The target is the tail terminator from Amigovirus.

Target sequence: MSAYTAAKEVYEHIKAGVPNADIFDESVPDDNEMPLIPGTATIKPHATISFGGLVKGPKKNDGIAGAKLNGREMDIVVRAVANNPNDCRNLLDRIDKLLLGFEPTNCGEVDSALYGSTGQVSGLGKPSRFAGVNVYTTTVNSDVFVP

Starting minibinder: SRDSPDAIIEEIRDEVGTLKQIFDFLRDRFGDSGAQRRYKQAVLDYAAESGSANLDRAIEKVREAMRADQ

The predicted pose of the binder on its target:
């Protein structure tokens, strides 16, 4: 099991849980590629799910050597965009409910790391939009190191 | 000095490997303070602008915020 497999499970879990929003894996749509509500110039709610982080275990070690070596942590960054602040907050809230306590295969439960606020974002030649970000974390077990 | 931005950033680079671990470090080092909130916000602002979880970029945003406090 690897971190990219866990990332795929998280991405698919979010995508399945918010079918009325466009969910992107790492890609942030350019201003020219912004999803629109069909037949309108209104920006459709959408989110980018980004994954990062590292191969070290939890920051606070319990003092026992080896605990760091048995697990890895992965950040999950959720960046949501909508044409108004309520829709942006609602998308962030729906994704939050999908993620908190979700347990990808061979991972710990996803937990929050830091909640951001929403803010207005200007695009080149595009209507104003609102974006917000939440950061989550999980541990990803390595099956390569099982004795 | 242990309190200079560059020295603190070296500690962060040595100890953390996720954005979450940056947040934990900032809480442990700066406590419930305006500095902690400003430095966490720098990471959030980076994530909001980029949509990225890139650790090295996030750490540099913290360094920039610390230097702006100088």
């Amino acid at each position: 099991m690897s971190a990219y497999t866990a990332a795929k499970e998280v991405y698919e879990h979010i995508k399945a849980g918010v079918p009325n929003a466009d969910i992107f894996d790492e890609s942030v749509p350019d201003d020219n590629e912004m999803p629109l509500i069909p037949g309108t110039a209104t920006i459709k709610p959408h989110a980018t799910i980004s994954f990062g982080g590292l191969v070290k275990g939890p920051k606070k070690n319990d003092g026992i050597a080896g605990a760091k070596l048995n697990g890895r942590e992965m950040d999950i960054v959720v960046r949501a965009v909508a044409n108004n602040p309520n829709d942006c907050r609602n998308l962030l809230d729906r994704i939050d409910k999908l993620l908190l306590g979700f347990e990808p295969t061979n991972c710990g439960e996803v937990d929050s790391a830091l909640y951001g606020s929403t803010g207005q974002v200007s695009g080149l030649g595009k209507p104003s939009r609102f974006a917000g970000v939440n950061v989550y974390t999980t541990t990803v077990n390595s099956d390569v190191f099982v004795p | 000095s242990r309190d200079s931005p560059d020295a603190i950033i070296e500690e962060i680079r040595d100890e953390v490997g996720t954005l979450k671990q940056i947040f934990d470090f900032l809480r442990d080092r700066f406590g419930d303070s305006g500095a902690q909130r400003r430095y966490k916000q720098a990471v959030l602002d980076y994530a909001a602008e980029s949509g990225s979880a890139n650790l090295d970029r996030a750490i540099e945003k913290v360094r920039e915020a610390m230097r702006a406090d100088q």

Every structure and binding outcome described here comes from computation, not from experiment.

The first candidate changed the binder from L to Y at position 19 and A to V at position 47. L19, in helix 2, lay against target D75 and hydrogen-bonded to it through the backbone, while A47, in helix 3, touched target V133. Predicted binding was about the same, so the starting design remained the baseline. Y19 reached target V77 and V47 added a backbone hydrogen bond to target R79, but losses elsewhere may have offset these gains.

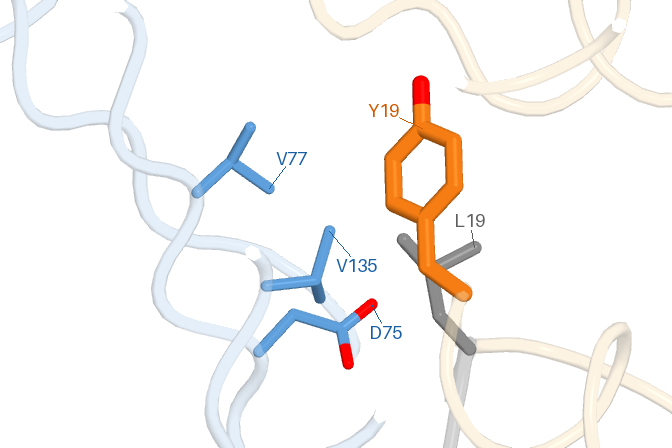
L to Y at position 19 beside target D75, V77 and V135, with the old side chain gray, the new one orange and the target blue. Throughout, dashed lines are the polar contacts of just the one model drawn; the text follows the consensus of the predictions, so the two can differ.

Next came A to G at position 48 and S to E at position 50. The backbone of A48 hydrogen-bonded to target R79, and S50 grazed target V28. This candidate was predicted to bind far more weakly. Both contacts survived, though binder A47 left target V133. Glycine may have loosened helix 3, but the glutamate could also have contributed.

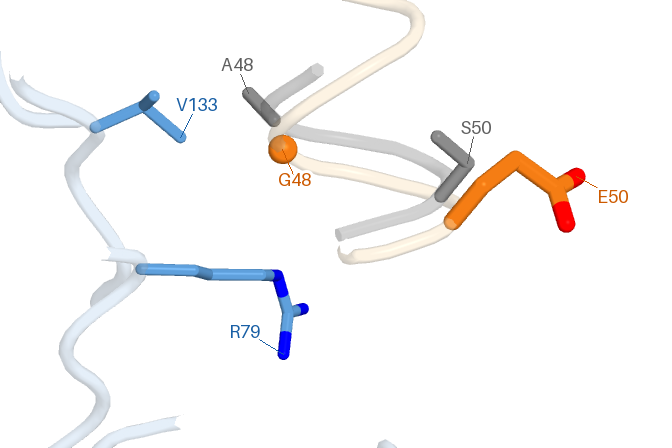
A to G at position 48 and S to E at position 50, with target R79 and V133.

Candidate 3 combined L to W at position 44 with A to D at position 47. L44 rested on target L114, G116 and V133, the last of which A47 also touched. The pair was predicted to be very harmful, and no reliable bound arrangement emerged. Both a bulky ring and a negative charge could plausibly disrupt this nonpolar patch.

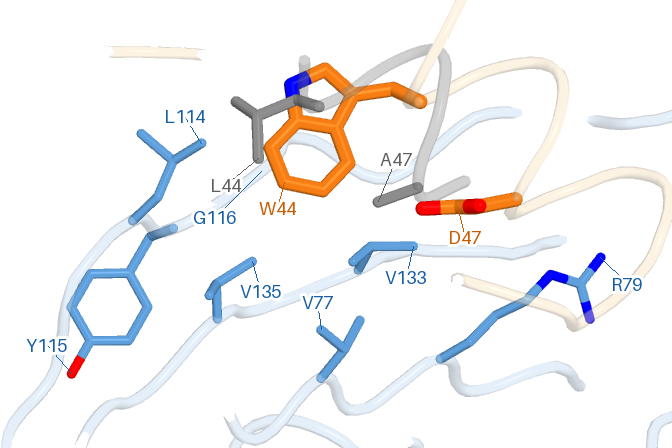
L to W at position 44 and A to D at position 47, near target L114, G116 and V133.

Candidate 4 carried D to N at position 28, which had no consistent target contact, and A to M at position 47, beside target V133. It was predicted to bind more tightly and became the baseline. M47 kept V133 and gained a backbone hydrogen bond to target R79. The binder also shifted, bringing its D24 to target Y115 and its A48 onto target A131 and G132. Flexible, nonpolar methionine probably suited the valine surface, although N28, still without steady contact, may have helped by removing a charge.

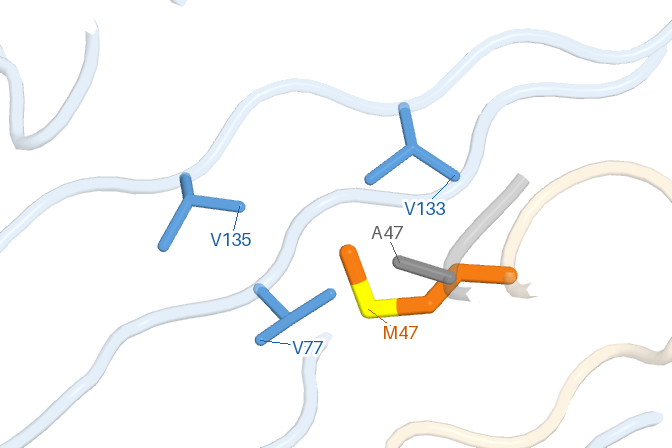
A to M at position 47, with target V77, V133 and V135.

On this baseline, candidate 5 tried E to S at position 15 and T to K at position 18. E15 brushed target K60, and the loop residue T18 sat against target G53. Predicted binding hardly moved, and neither mutation was kept. K18 formed a salt bridge with target E73, but binder Q21 lost its hydrogen bond to that glutamate, so one interaction may simply have replaced another.

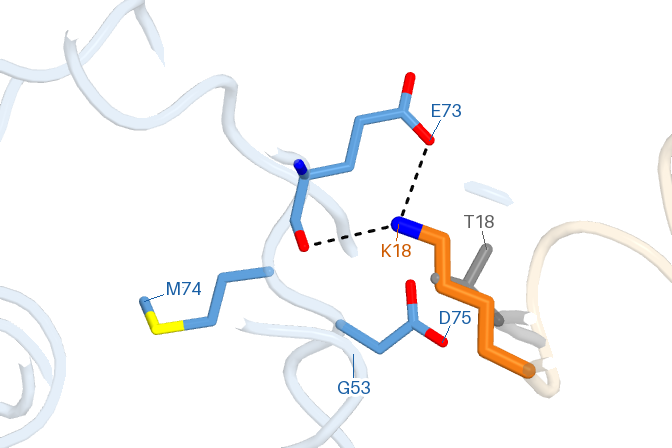
T to K at position 18, with target G53, E73 and D75.

Candidate 6 introduced D to Y at position 14, which lacked a stable target contact, and A to F at position 48, where alanine met target R79, A131 and G132. Binding was predicted to be much worse. F48 reached target G119 and V121, but the binder moved, and its D24 and R27 left target Y115. The ring may have needed more room than the site offered.

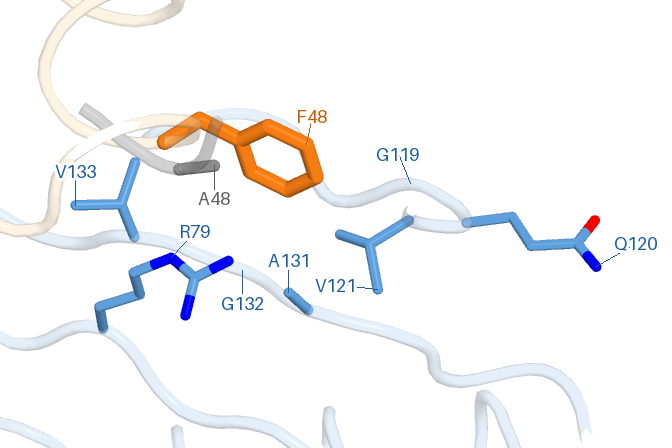
A to F at position 48, with target R79, G119, V121, A131 and G132.

D to G at position 14 was then paired with F to Y at position 23. D14 had no regular partner, whereas F23, in helix 2, covered target A113, L114 and V135. A much weaker interaction was predicted. Y23 held only L114, and the shifted binder lost its hydrogen bond to target Y115. The hydroxyl may have been unwelcome in this greasy spot, or glycine may have destabilized helix 1.

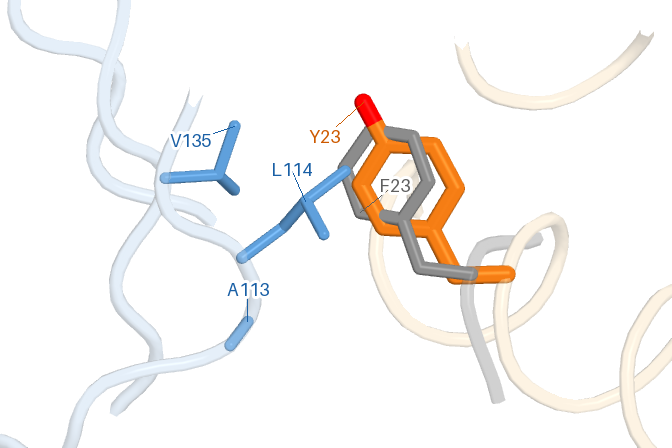
F to Y at position 23, with target A113, L114 and V135.

Candidate 8 made the mutations L to V at position 19 and M to T at position 47. L19 lay along target D75, and M47 touched target R79 and V133. This combination was predicted to bind far worse, with no trustworthy placement on the target. Both replacements were shorter and branched near the backbone, which tends to disfavor helices, so either could have been responsible.

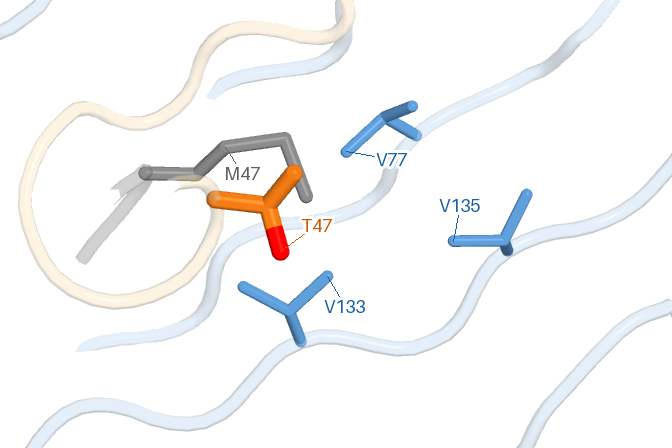
M to T at position 47, with target V77, V133 and V135.

In candidate 9, R to M at position 27 accompanied A to E at position 48. R27 leaned on target Y115, and A48 sat against target A131 and G132. The mutations were predicted to be strongly harmful. As the binder shifted, M27 lost steady contact, binder D24 lost its hydrogen bond to Y115, and E48 traded A131 for target V133. Even with the positive target R79 nearby, glutamate may have been too large.

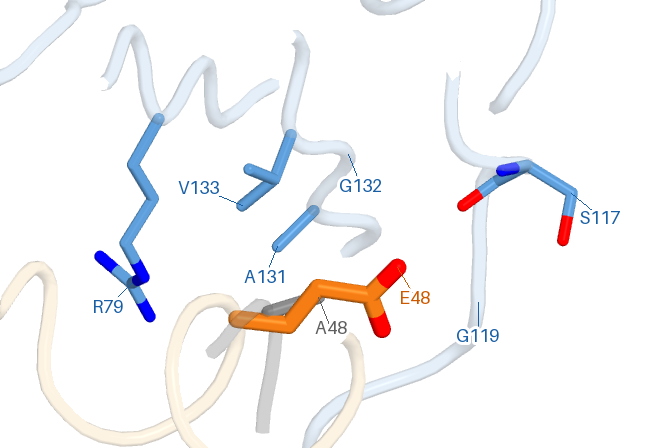
A to E at position 48, with target R79, A131, G132 and V133.

Candidate 10 joined Q to M at position 36, which made no lasting target contact, with A to Y at position 48, next to target R79, A131 and G132. It was predicted to bind much more weakly. Y48 hydrogen-bonded to the backbone of target G119 and Q120, yet the binder was displaced and its F23 left target A113. The new bonds apparently could not make up for the altered fit.

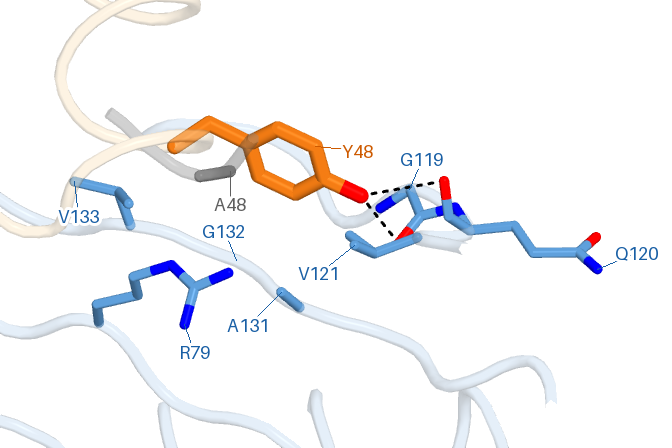
A to Y at position 48, with target G119, Q120, A131 and G132.

E to A at position 15 and L to I at position 55 followed. E15 only skimmed target K60, and L55, in helix 4, had no consistent target contact. Predicted binding fell sharply. A15 touched target N61, and the binder moved, separating its A48 from target G132. The contacts did not explain so large a drop, though isoleucine might have disturbed the binder's own packing.

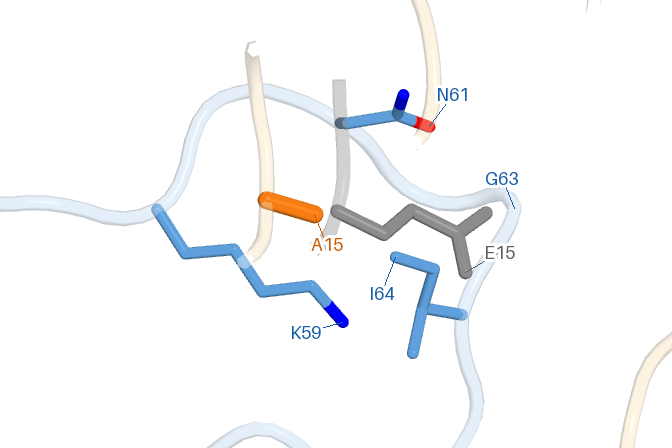
E to A at position 15, with target K59 and N61.

Candidate 12 tested R to I at position 27, which rested on target Y115, and A to I at position 48, which rested on target A131 and G132. It was predicted to bind far worse. I27 kept only a glancing contact with Y115. I48 added target V133, but binder M47 lost its backbone bond to target R79. Like the earlier enlargements at position 48, this suggested a tight space, although each had come with a second mutation.

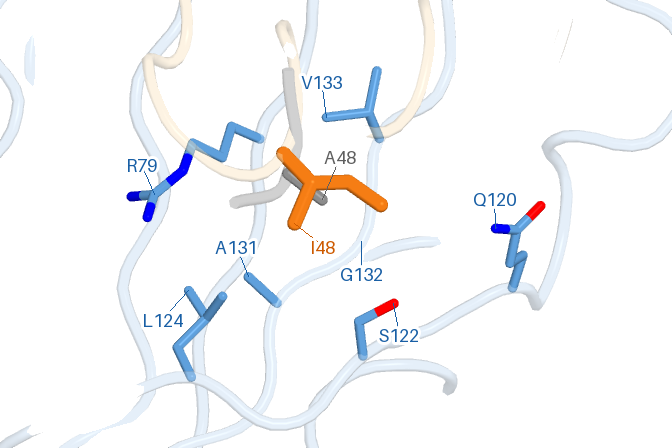
A to I at position 48, with target R79, A131, G132 and V133.

Candidate 13 brought E to F at position 15, near target K60, and K to E at position 20. K20 formed a salt bridge with target E73 and a backbone hydrogen bond to target D75, while touching target A113 and T137. The predicted effect was severely harmful. F15 merely grazed target K59. E20 hydrogen-bonded to T137 but lost the D75 bond and put a negative charge beside E73. Turning attraction into repulsion was the likeliest cause.

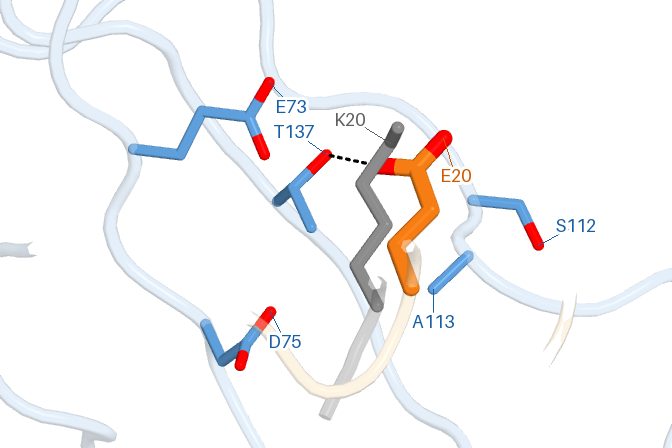
K to E at position 20, with target E73, D75, A113 and T137.

The mutations in candidate 14 were F to M at position 23 and A to P at position 53. F23 spanned target A113, L114 and V135, and the loop residue A53 touched target V77. Much weaker binding was predicted. The binder shifted, M23 retained only L114, and P53 nearly lost V77. Methionine may have fitted less snugly than the ring, or proline may have constrained the loop.

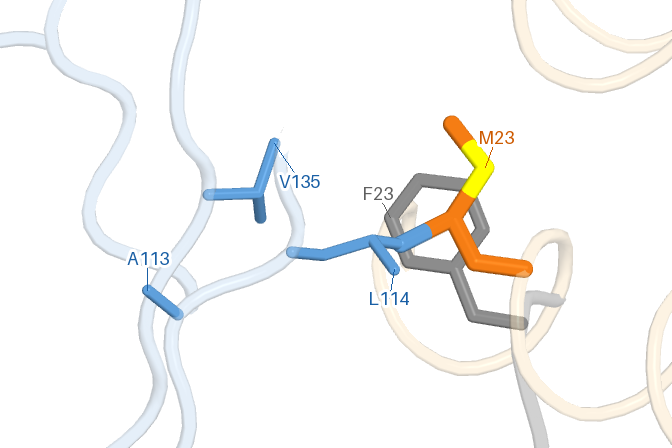
F to M at position 23, with target A113, L114 and V135.

Candidate 15 paired R to H at position 27 with K to Q at position 40. R27 lay against the target's Y115, and K40, in helix 3, hydrogen-bonded to that tyrosine's backbone. The pair was predicted to be helpful, and both mutations entered the baseline. H27 stayed on Y115, while Q40 kept the hydrogen bond and also touched target L114. Binder F23 and D24 now pressed against Y115 too. Shorter, less charged side chains may have let both helices close around this target loop, though their separate contributions were unknown.

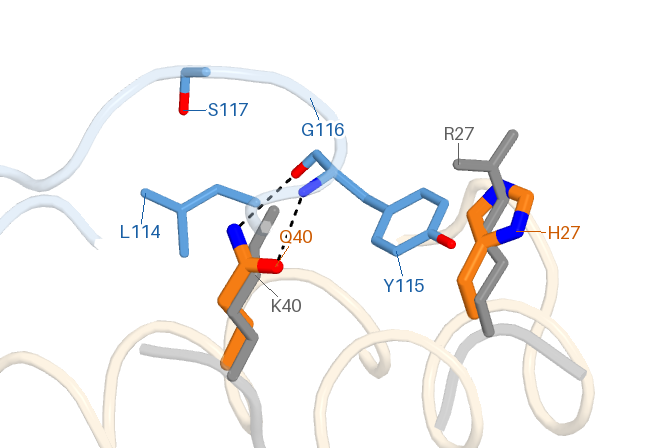
K to Q at position 40 and R to H at position 27, with target L114 and Y115.

From there, candidate 16 tried Q to Y at position 40 and M to Y at position 47. Q40 engaged target L114 and the Y115 backbone, and M47 engaged target V133 and R79. This candidate was predicted to bind much more weakly. The tyrosines reached target S117 and V77, respectively, but the hydrogen bonds to Y115 and R79 vanished, and binder F23 left Y115. The extra packing probably could not replace those interactions.

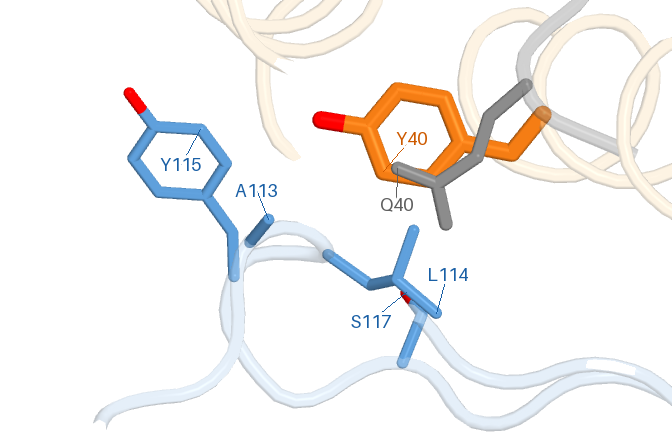
Q to Y at position 40, with target L114, Y115 and S117.

Candidate 17 combined Q to Y at position 41, which touched target Q120, with the same M to Y at position 47, beside target V133 and R79. It was predicted to bind worse. Y41 stayed on Q120, and Y47 kept methionine's contacts while adding target V77, so the contacts gave no clear explanation. The milder decline than in candidate 16 hinted that replacing Q40 had carried its own cost.

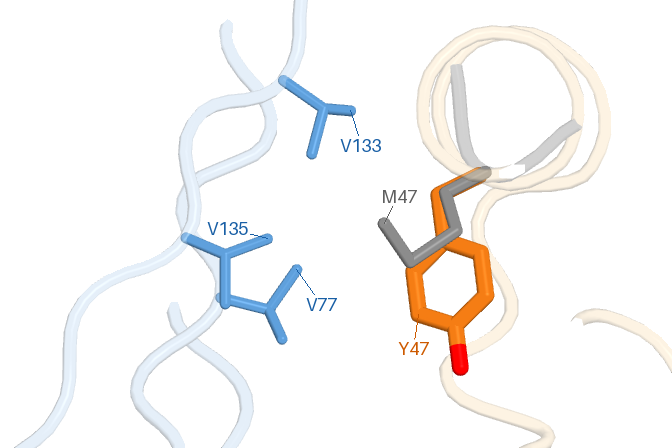
M to Y at position 47, with target V77, V133 and V135.

V to L at position 16 came together with E to A at position 49. V16 brushed target K56, and E49 lay against target L124. The mutations were predicted to be harmless but brought no gain, so the baseline stood. L16 had no steady partner, and A49 only skimmed target R79 and L124, suggesting that the original contacts contributed little.

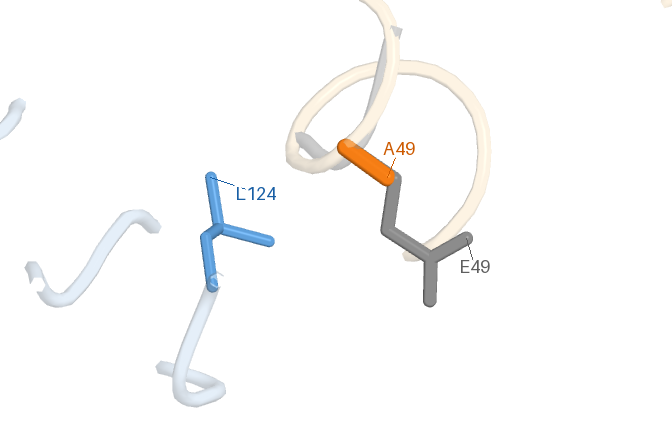
E to A at position 49, with target L124.

Candidate 19 changed D to N at position 14, which had no stable target contact, and F to I at position 23, which touched target A113, L114, Y115 and V135. Predicted binding was essentially unchanged, and the baseline was retained. N14 grazed target K60, while I23 kept L114 and Y115. Tyrosine and methionine had also lost A113 and V135, so that loss alone was unlikely to explain their outcomes. Their partner mutations, or their earlier baseline, may have mattered.

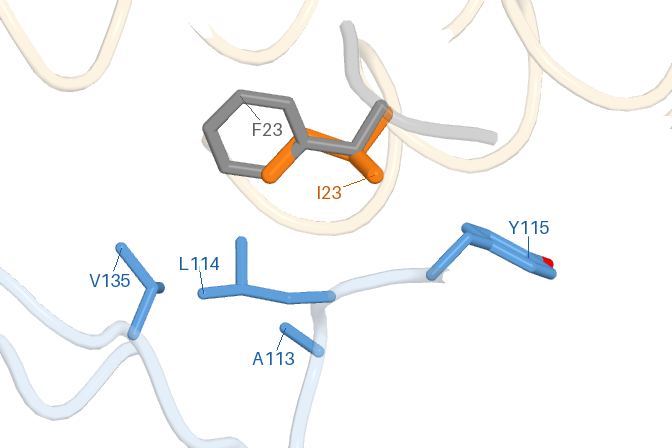
F to I at position 23, with target A113, L114, Y115 and V135.

The best design was candidate 15, carrying R to H at position 27, D to N at position 28, K to Q at position 40 and A to M at position 47. It was predicted to bind far more tightly than the starting design, with a confidently modelled interface.

Final minibinder: SRDSPDAIIEEIRDEVGTLKQIFDFLHNRFGDSGAQRRYQQAVLDYMAESGSANLDRAIEKVREAMRADQ

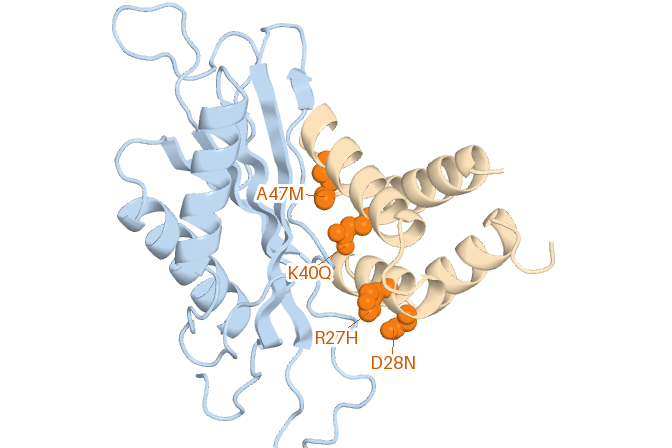
The final complex, with the target pale blue, the binder pale orange and side chains that differ from the start as orange spheres.

For this target, the predictions favor a binder that wraps the loop bearing L114 and Y115. That calls for a nonpolar side chain such as phenylalanine or isoleucine at binder position 23, leucine at 44, and polar residues that fit closely: D24, H27 and Q40. Along the target's strands, they favor a positive residue at binder position 20 facing target E73, flexible methionine at 47 against target V133, and alanine at 48 against target A131 and G132. Backbone hydrogen bonds from binder positions 19 and 20 to target D75, and from 47 and 48 to target R79, complete the fit.

The predictions argue against a negative charge at binder position 20, tyrosine at 40, aspartate, threonine or tyrosine at 47, and glycine or anything bulky at 48. Because mutations came in pairs, these preferences are inferences, with the most consistent support for leaving alanine at position 48.